Q: The target is a Paenibacillus thioesterase: MNPQSMDSSWLHIPNPRPDARLRLVCFPYAGGSAAIYRDWPTALSSEIEVVAIQLPGRGSRFLDKPIGDLTGNIEPILAALIPYLEDKPFVLFGHSMGAMLAYESAKRLERTLPGSLKHLFVSAFQAVQLPRTDRERYLLSDKELKEELRRLNGTPEALLQNDELMELYLPTIRMDMQLCDTYAYEECSPLACALTAFGGVADTGISEEDMQAWETQTGEAFELYMLPGDHFFIHSESEQLLQLLSRKLEQILHSSALS

The starting nanobody, numbered sequentially, is: EVQLVESGGGLVQPGGSLTLSCAASGFTVSEVITAWYRQAPGKKRELVAGIAPNGKTKYADSVKGRFTISRDNAKNSVYLQMNSLRAEDTAVYYCAAIIWDPNYRGFDDFYWGQGTLVTVSS

Predicted complex (target, then binder):
Amino acid sequence: MNPQSMDSSWLHIPNPRPDARLRLVCFPYAGGSAAIYRDWPTALSSEIEVVAIQLPGRGSRFLDKPIGDLTGNIEPILAALIPYLEDKPFVLFGHSMGAMLAYESAKRLERTLPGSLKHLFVSAFQAVQLPRTDRERYLLSDKELKEELRRLNGTPEALLQNDELMELYLPTIRMDMQLCDTYAYEECSPLACALTAFGGVADTGISEEDMQAWETQTGEAFELYMLPGDHFFIHSESEQLLQLLSRKLEQILHSSALS
Amino acid sequence: EVQLVESGGGLVQPGGSLTLSCAASGFTVSEVITAWYRQAPGKKRELVAGIAPNGKTKYADSVKGRFTISRDNAKNSVYLQMNSLRAEDTAVYYCAAIIWDPNYRGFDDFYWGQGTLVTVSS
């Protein structure tokens, strides 16, 4: 495969492992970058290659215009992923906005790479069929949006207190919120792969019941893990999250479907 | 430690030229986005030009065709060639690098130089 014929700007591979048996594709939360997953390879088996999605408007793509609609993100993500994923099985992980993107990617990848998607991991996003209540946050003023980010406790206070940095980052955050706020679920058949959901006990915006409802999105096994912490338990509980994730990945690696 | 040191600012007449330089240490300029921003008195800081690791460049509409960003990987430096200068280009020019910072929980951080003043007046 010619690397120049694939748009590798969408894929960041923090630790390339060409002999890995399984790929873990990771999607970021709103305002976040592929850097969320930079250290994940060190916590996971050498049989797993982490592929982090780098959206426009952040990180190495800060100069690219952010995209606030599902189709505009999903189509280029899949165009980059499909050629890269053709040679071995894979799993998807997403947190918050990333869970929505991972789910929408899973639905499409089951059609284009049948049998290759082994598992979907969704974290801190209510099941996609549930009605959404926050549909206009992306329309808030800069001041109101900064206060909303503070309430959510996902943006470092050092960043929130730096007005110059916030002016640079807010357009990307706003477009990511537009993607989430305007997302419209279209009913379709359940996934043919197993699904694991992670939720935060202290996440006031997403209840255990909201995460349990993901069970209807798979025709296979479903598990739910509730971790301590708020909406950003991916950071505050990262050790426990990665231990659980690593155990599930080891089960997949040793399954007869992979060997 | 990340450091960015700008130089090359000064007084120039309209229509003139200047080259701004940014010497970087603590990171490799070809591995991150580097950019020039400017801030005129009473205005917000704005992007002038940026260069990505893959060599892709971006320019503000107001400077396209007049300004050129480049980098010298051997000197670990970034440059802004400014031609056909106008009074509205008067500003403090800042070199910036966008580098991942673990303290920002997966958000990248901007590292700034101290700025170099460009004054365009007759």

A: All structures and binding effects here are computed predictions, not measurements.

Q: What happens with Lys58Ile, Gly106Lys and Phe107His in the binder?

A: In CDR2, Lys58 hydrogen-bonds to target Leu63. In CDR3, Gly106 hydrogen-bonds to target Ser33, and Phe107 lies against target Tyr29, Gly31, Pro156, Leu159 and Tyr169. Predicted binding is weaker, so the starting design remains the parent. The variant docks differently, with Ile58 on target Glu164 and Leu165, while Lys106 and His107 find no stable partner. The CDR3 loop has probably lost an anchor.

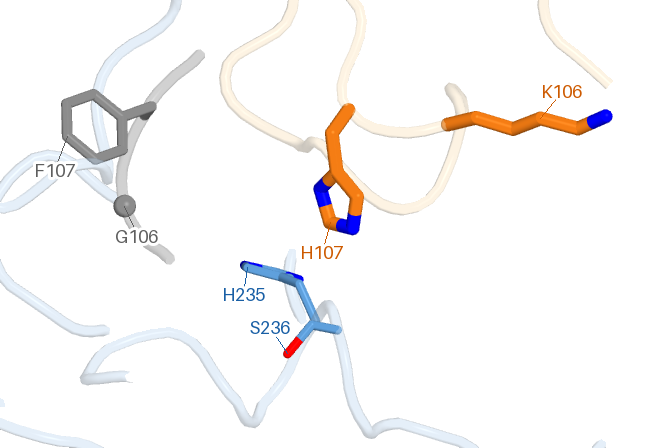
Phe107His and Gly106Lys near target His235 and Ser236, with the parent overlaid on the new pose (old side chains gray, new orange, target blue). The close-ups each come from a single predicted structure, whose polar contacts are dashed; some don't hold up in repeat predictions, and the text doesn't count them.

Q: What about Trp100Tyr, Tyr104Asp and Phe107Gln, all in CDR3?

A: Trp100 rests on target Ala35 and Arg38, and Tyr104 on target Ala158, Leu159 and Leu165, adjoining Phe107's patch. This variant is inferior by the score. No reliable pose emerges, so it is only an inference that polar replacements suit that hydrophobic patch poorly.

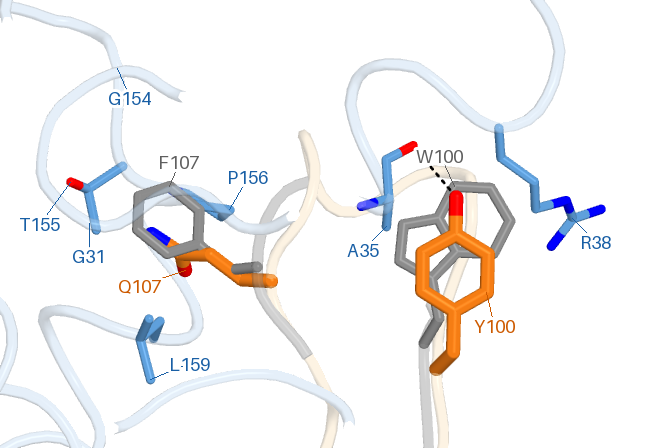
Phe107Gln and Trp100Tyr, with target Ala35, Arg38, Pro156 and Leu159.

Q: And Trp100Tyr alone, beside target Ala35 and Arg38?

A: Predicted binding is about the same, and the parent stays. Tyrosine keeps both contacts and hydrogen-bonds to Arg38, perhaps offsetting lost contacts between Gly106 and target Ser33's backbone, and between Phe107 and target Tyr29.

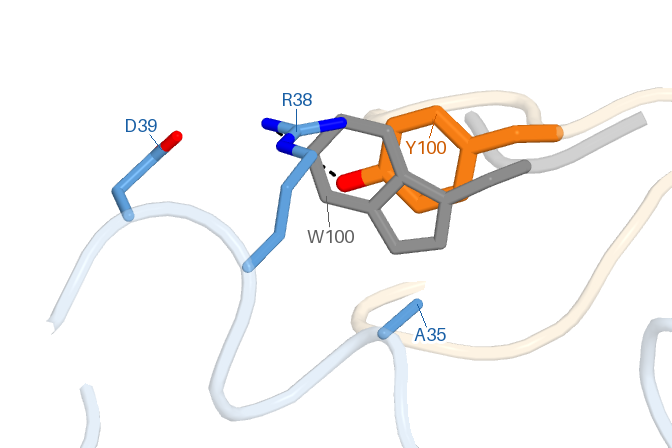
Trp100Tyr beside target Ala35, Arg38 and Asp39.

Q: How do Lys56Ser, Ile98Tyr and Phe110Trp fare?

A: CDR2's Lys56 forms a salt bridge with target Asp64. CDR3's Ile98 and Phe110 meet target Phe62, and Phe110 also reaches target Leu165 and Leu168. The combination is predicted to weaken binding. Its placement is too uncertain to explain why, though the missing charge or larger side chains could contribute.

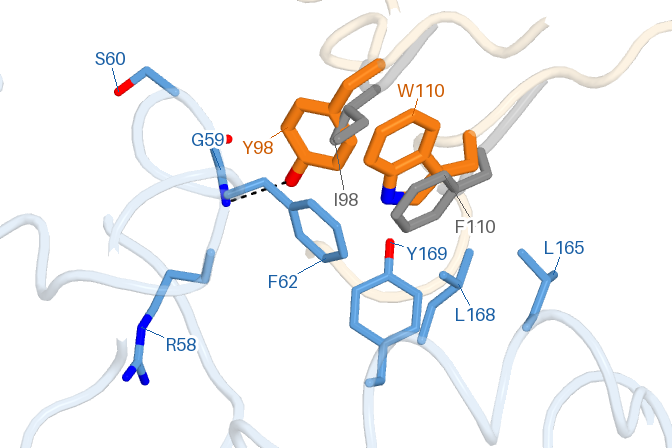
Phe110Trp and Ile98Tyr, with target Phe62, Leu165 and Leu168.

Q: What do Pro102Arg, Arg105Trp and Asp108Asn do in CDR3?

A: Pro102 has no lasting contact. Arg105's backbone hydrogen-bonds to target Tyr29 and His235, while Asp108 bonds to target Gly59 and Tyr169. Predicted binding is much stronger, and this variant becomes the parent.

Trp105 keeps the Tyr29 bond and lies on target Pro156. Asn108 keeps the Gly59 bond and settles against target Gly59, Phe62 and Tyr169. Arg102 only grazes target Arg38, which gains a bond to binder Asp101's backbone. Neutral side chains at 105 and 108 may suit these largely nonpolar surroundings, but no single mutation can be credited.

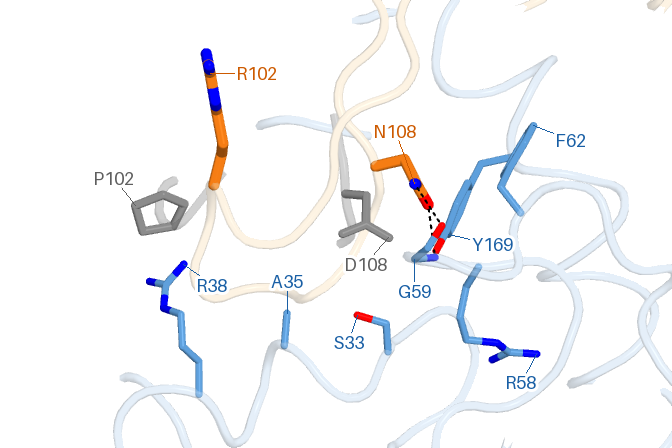
Asp108Asn and Pro102Arg, with target Arg38, Gly59, Phe62 and Tyr169.

Q: What about Gly50Leu in CDR2?

A: Gly50 just brushes target Leu63. The mutation is predicted to weaken binding. Leucine reaches target Phe62, Leu63 and Leu168, but the pose shifts: binder Ile33 loses target Ser60 and Leu63, and binder Tyr37 loses target Leu168. The added bulk seems to displace existing packing.

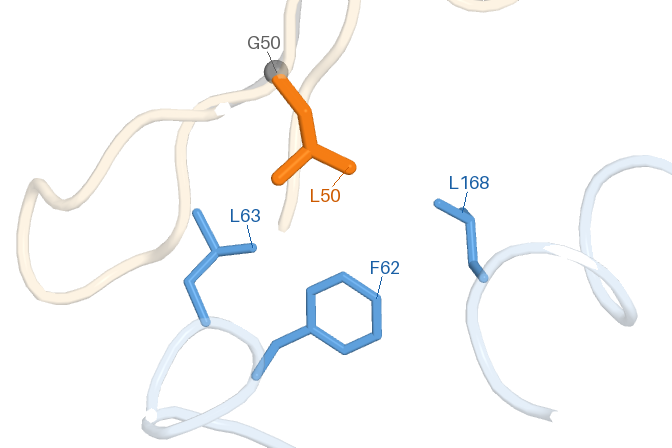
Gly50Leu near target Phe62, Leu63 and Leu168, with the parent overlaid on the new pose.

Q: And Gly106Phe?

A: Gly106 holds target Ser33 through backbone hydrogen bonding. With phenylalanine, predicted binding is weaker. The ring meets target Tyr29, Gly31 and Thr155, but the Ser33 bonding disappears, as does Trp105's bond to target Tyr29. Glycine probably lets the backbone approach closely.

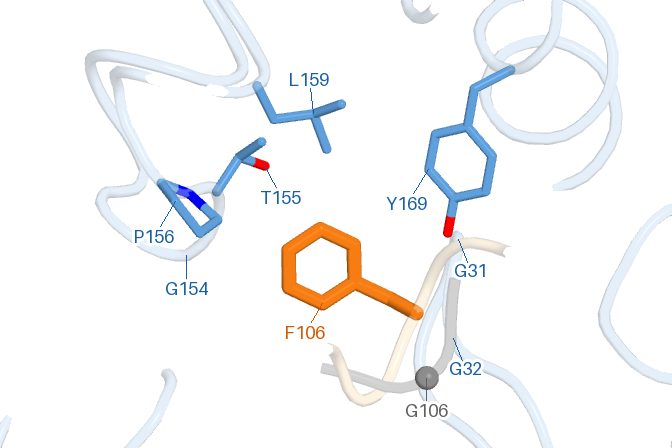
Gly106Phe, with target Gly31, Thr155 and Pro156.

Q: How does Phe107Ile compare?

A: In this parent, Phe107 touches target Pro156, Leu159 and Tyr169. The variant is superior by the score and is carried forward. Isoleucine nestles among target Leu159, Leu165 and Tyr169, while Trp105 gains target Phe232 and Asn108 loses target Phe62. A compact, branched hydrophobic group apparently fits better than the ring.

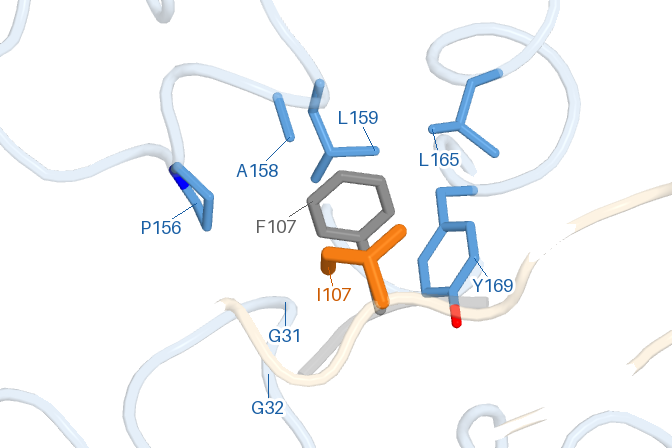
Phe107Ile among target Pro156, Leu159, Leu165 and Tyr169.

Q: What does Trp105Tyr do?

A: Trp105 now covers target Pro156, Ala158, Phe232 and His235, with its backbone bonded to target Tyr29. Predicted binding hardly changes, so tryptophan stays. Tyrosine retains the bond and the Pro156 and Ala158 contacts, suggesting that the larger ring's reach is dispensable.

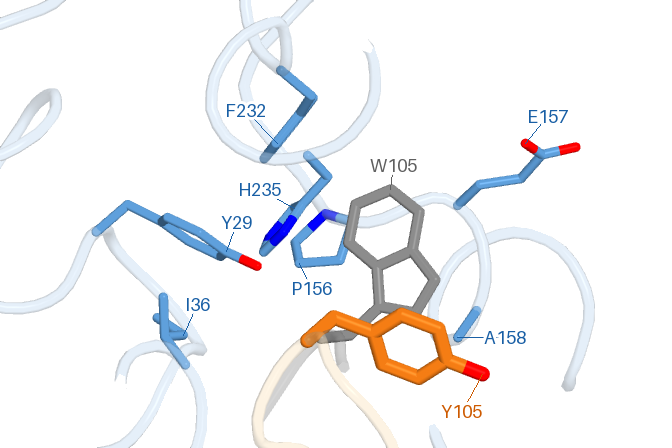
Trp105Tyr, with target Tyr29, Pro156, Ala158, Phe232 and His235.

Q: What about Ile51Met, Ile107Gln and Asn108Phe?

A: CDR2's Ile51 skims target Leu63, Ile107 occupies its hydrophobic patch, and Asn108's side chain hydrogen-bonds to target Tyr169 and Gly59's backbone. Predicted binding is far weaker. Met51 remains peripheral, Gln107 loses target Leu165, and Phe108 touches target Phe62 and Tyr169 but cannot make those side-chain bonds. Exchanging polar and hydrophobic character at 107 and 108 is a plausible cause.

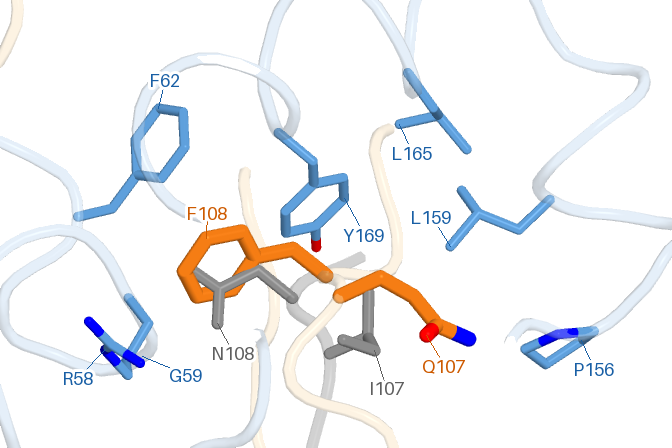
Asn108Phe and Ile107Gln, with target Gly59, Phe62, Leu165 and Tyr169.

Q: How does Trp100Tyr behave in the current parent?

A: Here Trp100 rests on target Gly59 and Ser60. The two designs are comparable by the score, and the parent is kept. Tyrosine covers the same residues, so either ring seems adequate.

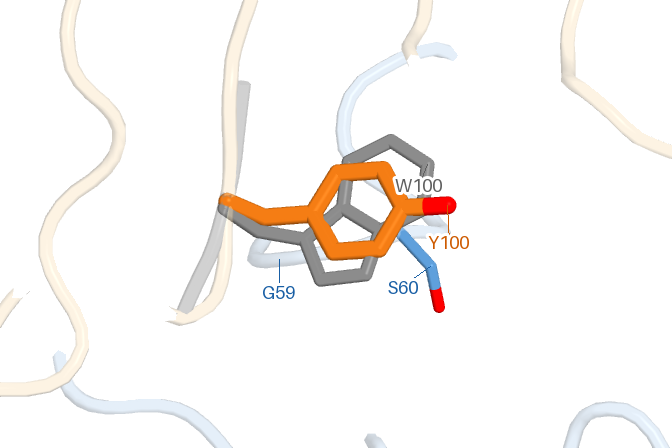
Trp100Tyr beside target Gly59 and Ser60.

Q: And Lys58Asp?

A: Lys58 leans on target Leu63 and hydrogen-bonds to its backbone. Reversing the charge leaves predicted binding essentially unchanged, and lysine stays. Aspartate scarcely reaches Leu63, which suggests that this contact contributes little.

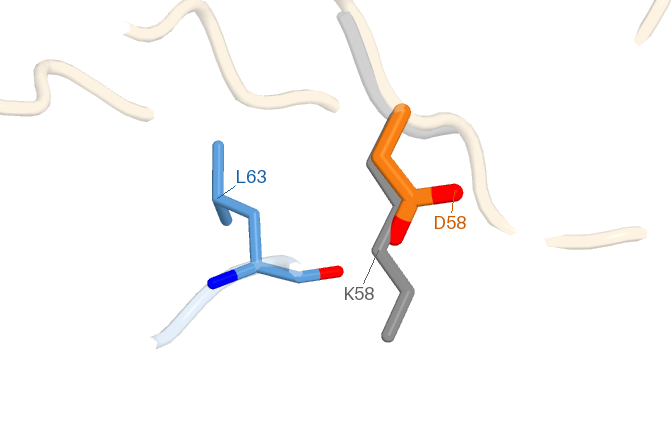
Lys58Asp beside target Leu63.

Q: What comes of Asn103Glu, Ile107Trp and Asn108Trp?

A: CDR3's Asn103 lightly touches target Arg38, while Ile107 and Asn108 both engage target Tyr169, and Asn108 bonds to target Gly59. Together the mutations are predicted to weaken binding greatly. Glu103 has no steady partner. Trp107 spreads to target Thr155, Pro156 and Ile173, and Trp108 to target Arg58 and Phe62, but the Gly59 bond goes, and Trp105 loses target Pro156 and Phe232. The large rings probably crowd the loop.

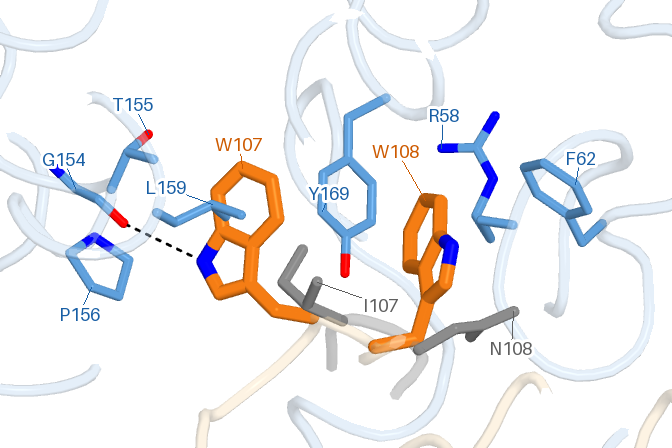
Ile107Trp and Asn108Trp, with target Arg58, Phe62, Pro156 and Tyr169.

Q: What about Ile33Leu, Asp101Ser and Gly106Ser?

A: CDR1's Ile33 contacts target Ser60, Phe62 and Leu63. The backbones of Asp101 and Gly106 bond to target Arg38 and Ser33, respectively. This variant is far inferior by the score. In a shifted pose, Ser101 keeps its bond, Leu33 loses Ser60, and Ser106 trades Ser33 for target Tyr169. Losing glycine may again matter, although its effect is not isolated here.

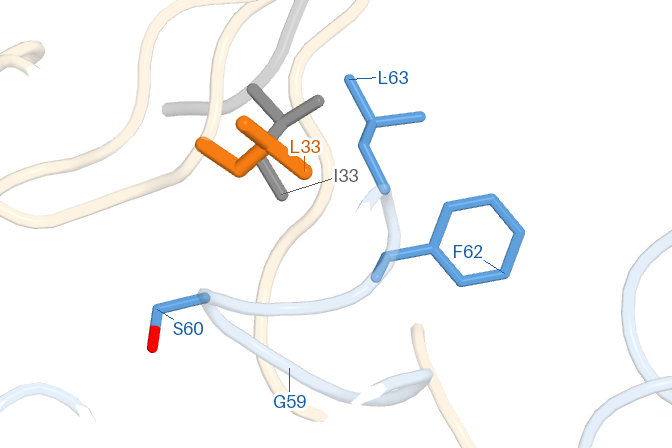
Ile33Leu, with target Gly59, Ser60, Phe62 and Leu63.

Q: Which design is best overall?

A: The one carrying Pro102Arg, Arg105Trp, Phe107Ile and Asp108Asn, with a confidently modelled interface and much stronger predicted binding than the start: EVQLVESGGGLVQPGGSLTLSCAASGFTVSEVITAWYRQAPGKKRELVAGIAPNGKTKYADSVKGRFTISRDNAKNSVYLQMNSLRAEDTAVYYCAAIIWDRNYWGINDFYWGQGTLVTVSS

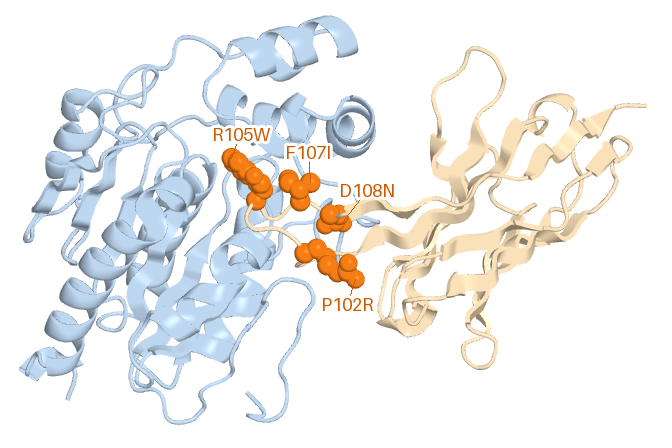
The final complex, with the target pale blue, the binder pale orange and side chains that differ from the start as orange spheres.

Q: What does this target want from a binder?

A: The predictions favor a closely fitted CDR3. That means an aromatic ring at 105 against target Pro156 and Ala158, glycine at 106 against target Ser33, a compact hydrophobic residue at 107 among target Leu159, Leu165 and Tyr169, and a small hydrogen-bonding residue such as asparagine at 108, reaching target Gly59.

Around this core, binder Ile33, Tyr37, Ile98, Phe110 and Trp112 cover target Phe62, Leu63 and Leu168, and binder Lys44, Arg45 and Lys56 form salt bridges, though none is varied alone. Binder positions 100 and 105 tolerate tyrosine, and 58 tolerates aspartate.

The predictions disfavor bulk at 50 and replacing Gly106. Combinations with polar residues at 107 or large rings at 108 also fare poorly. New contacts seem to help little when they displace the existing fit.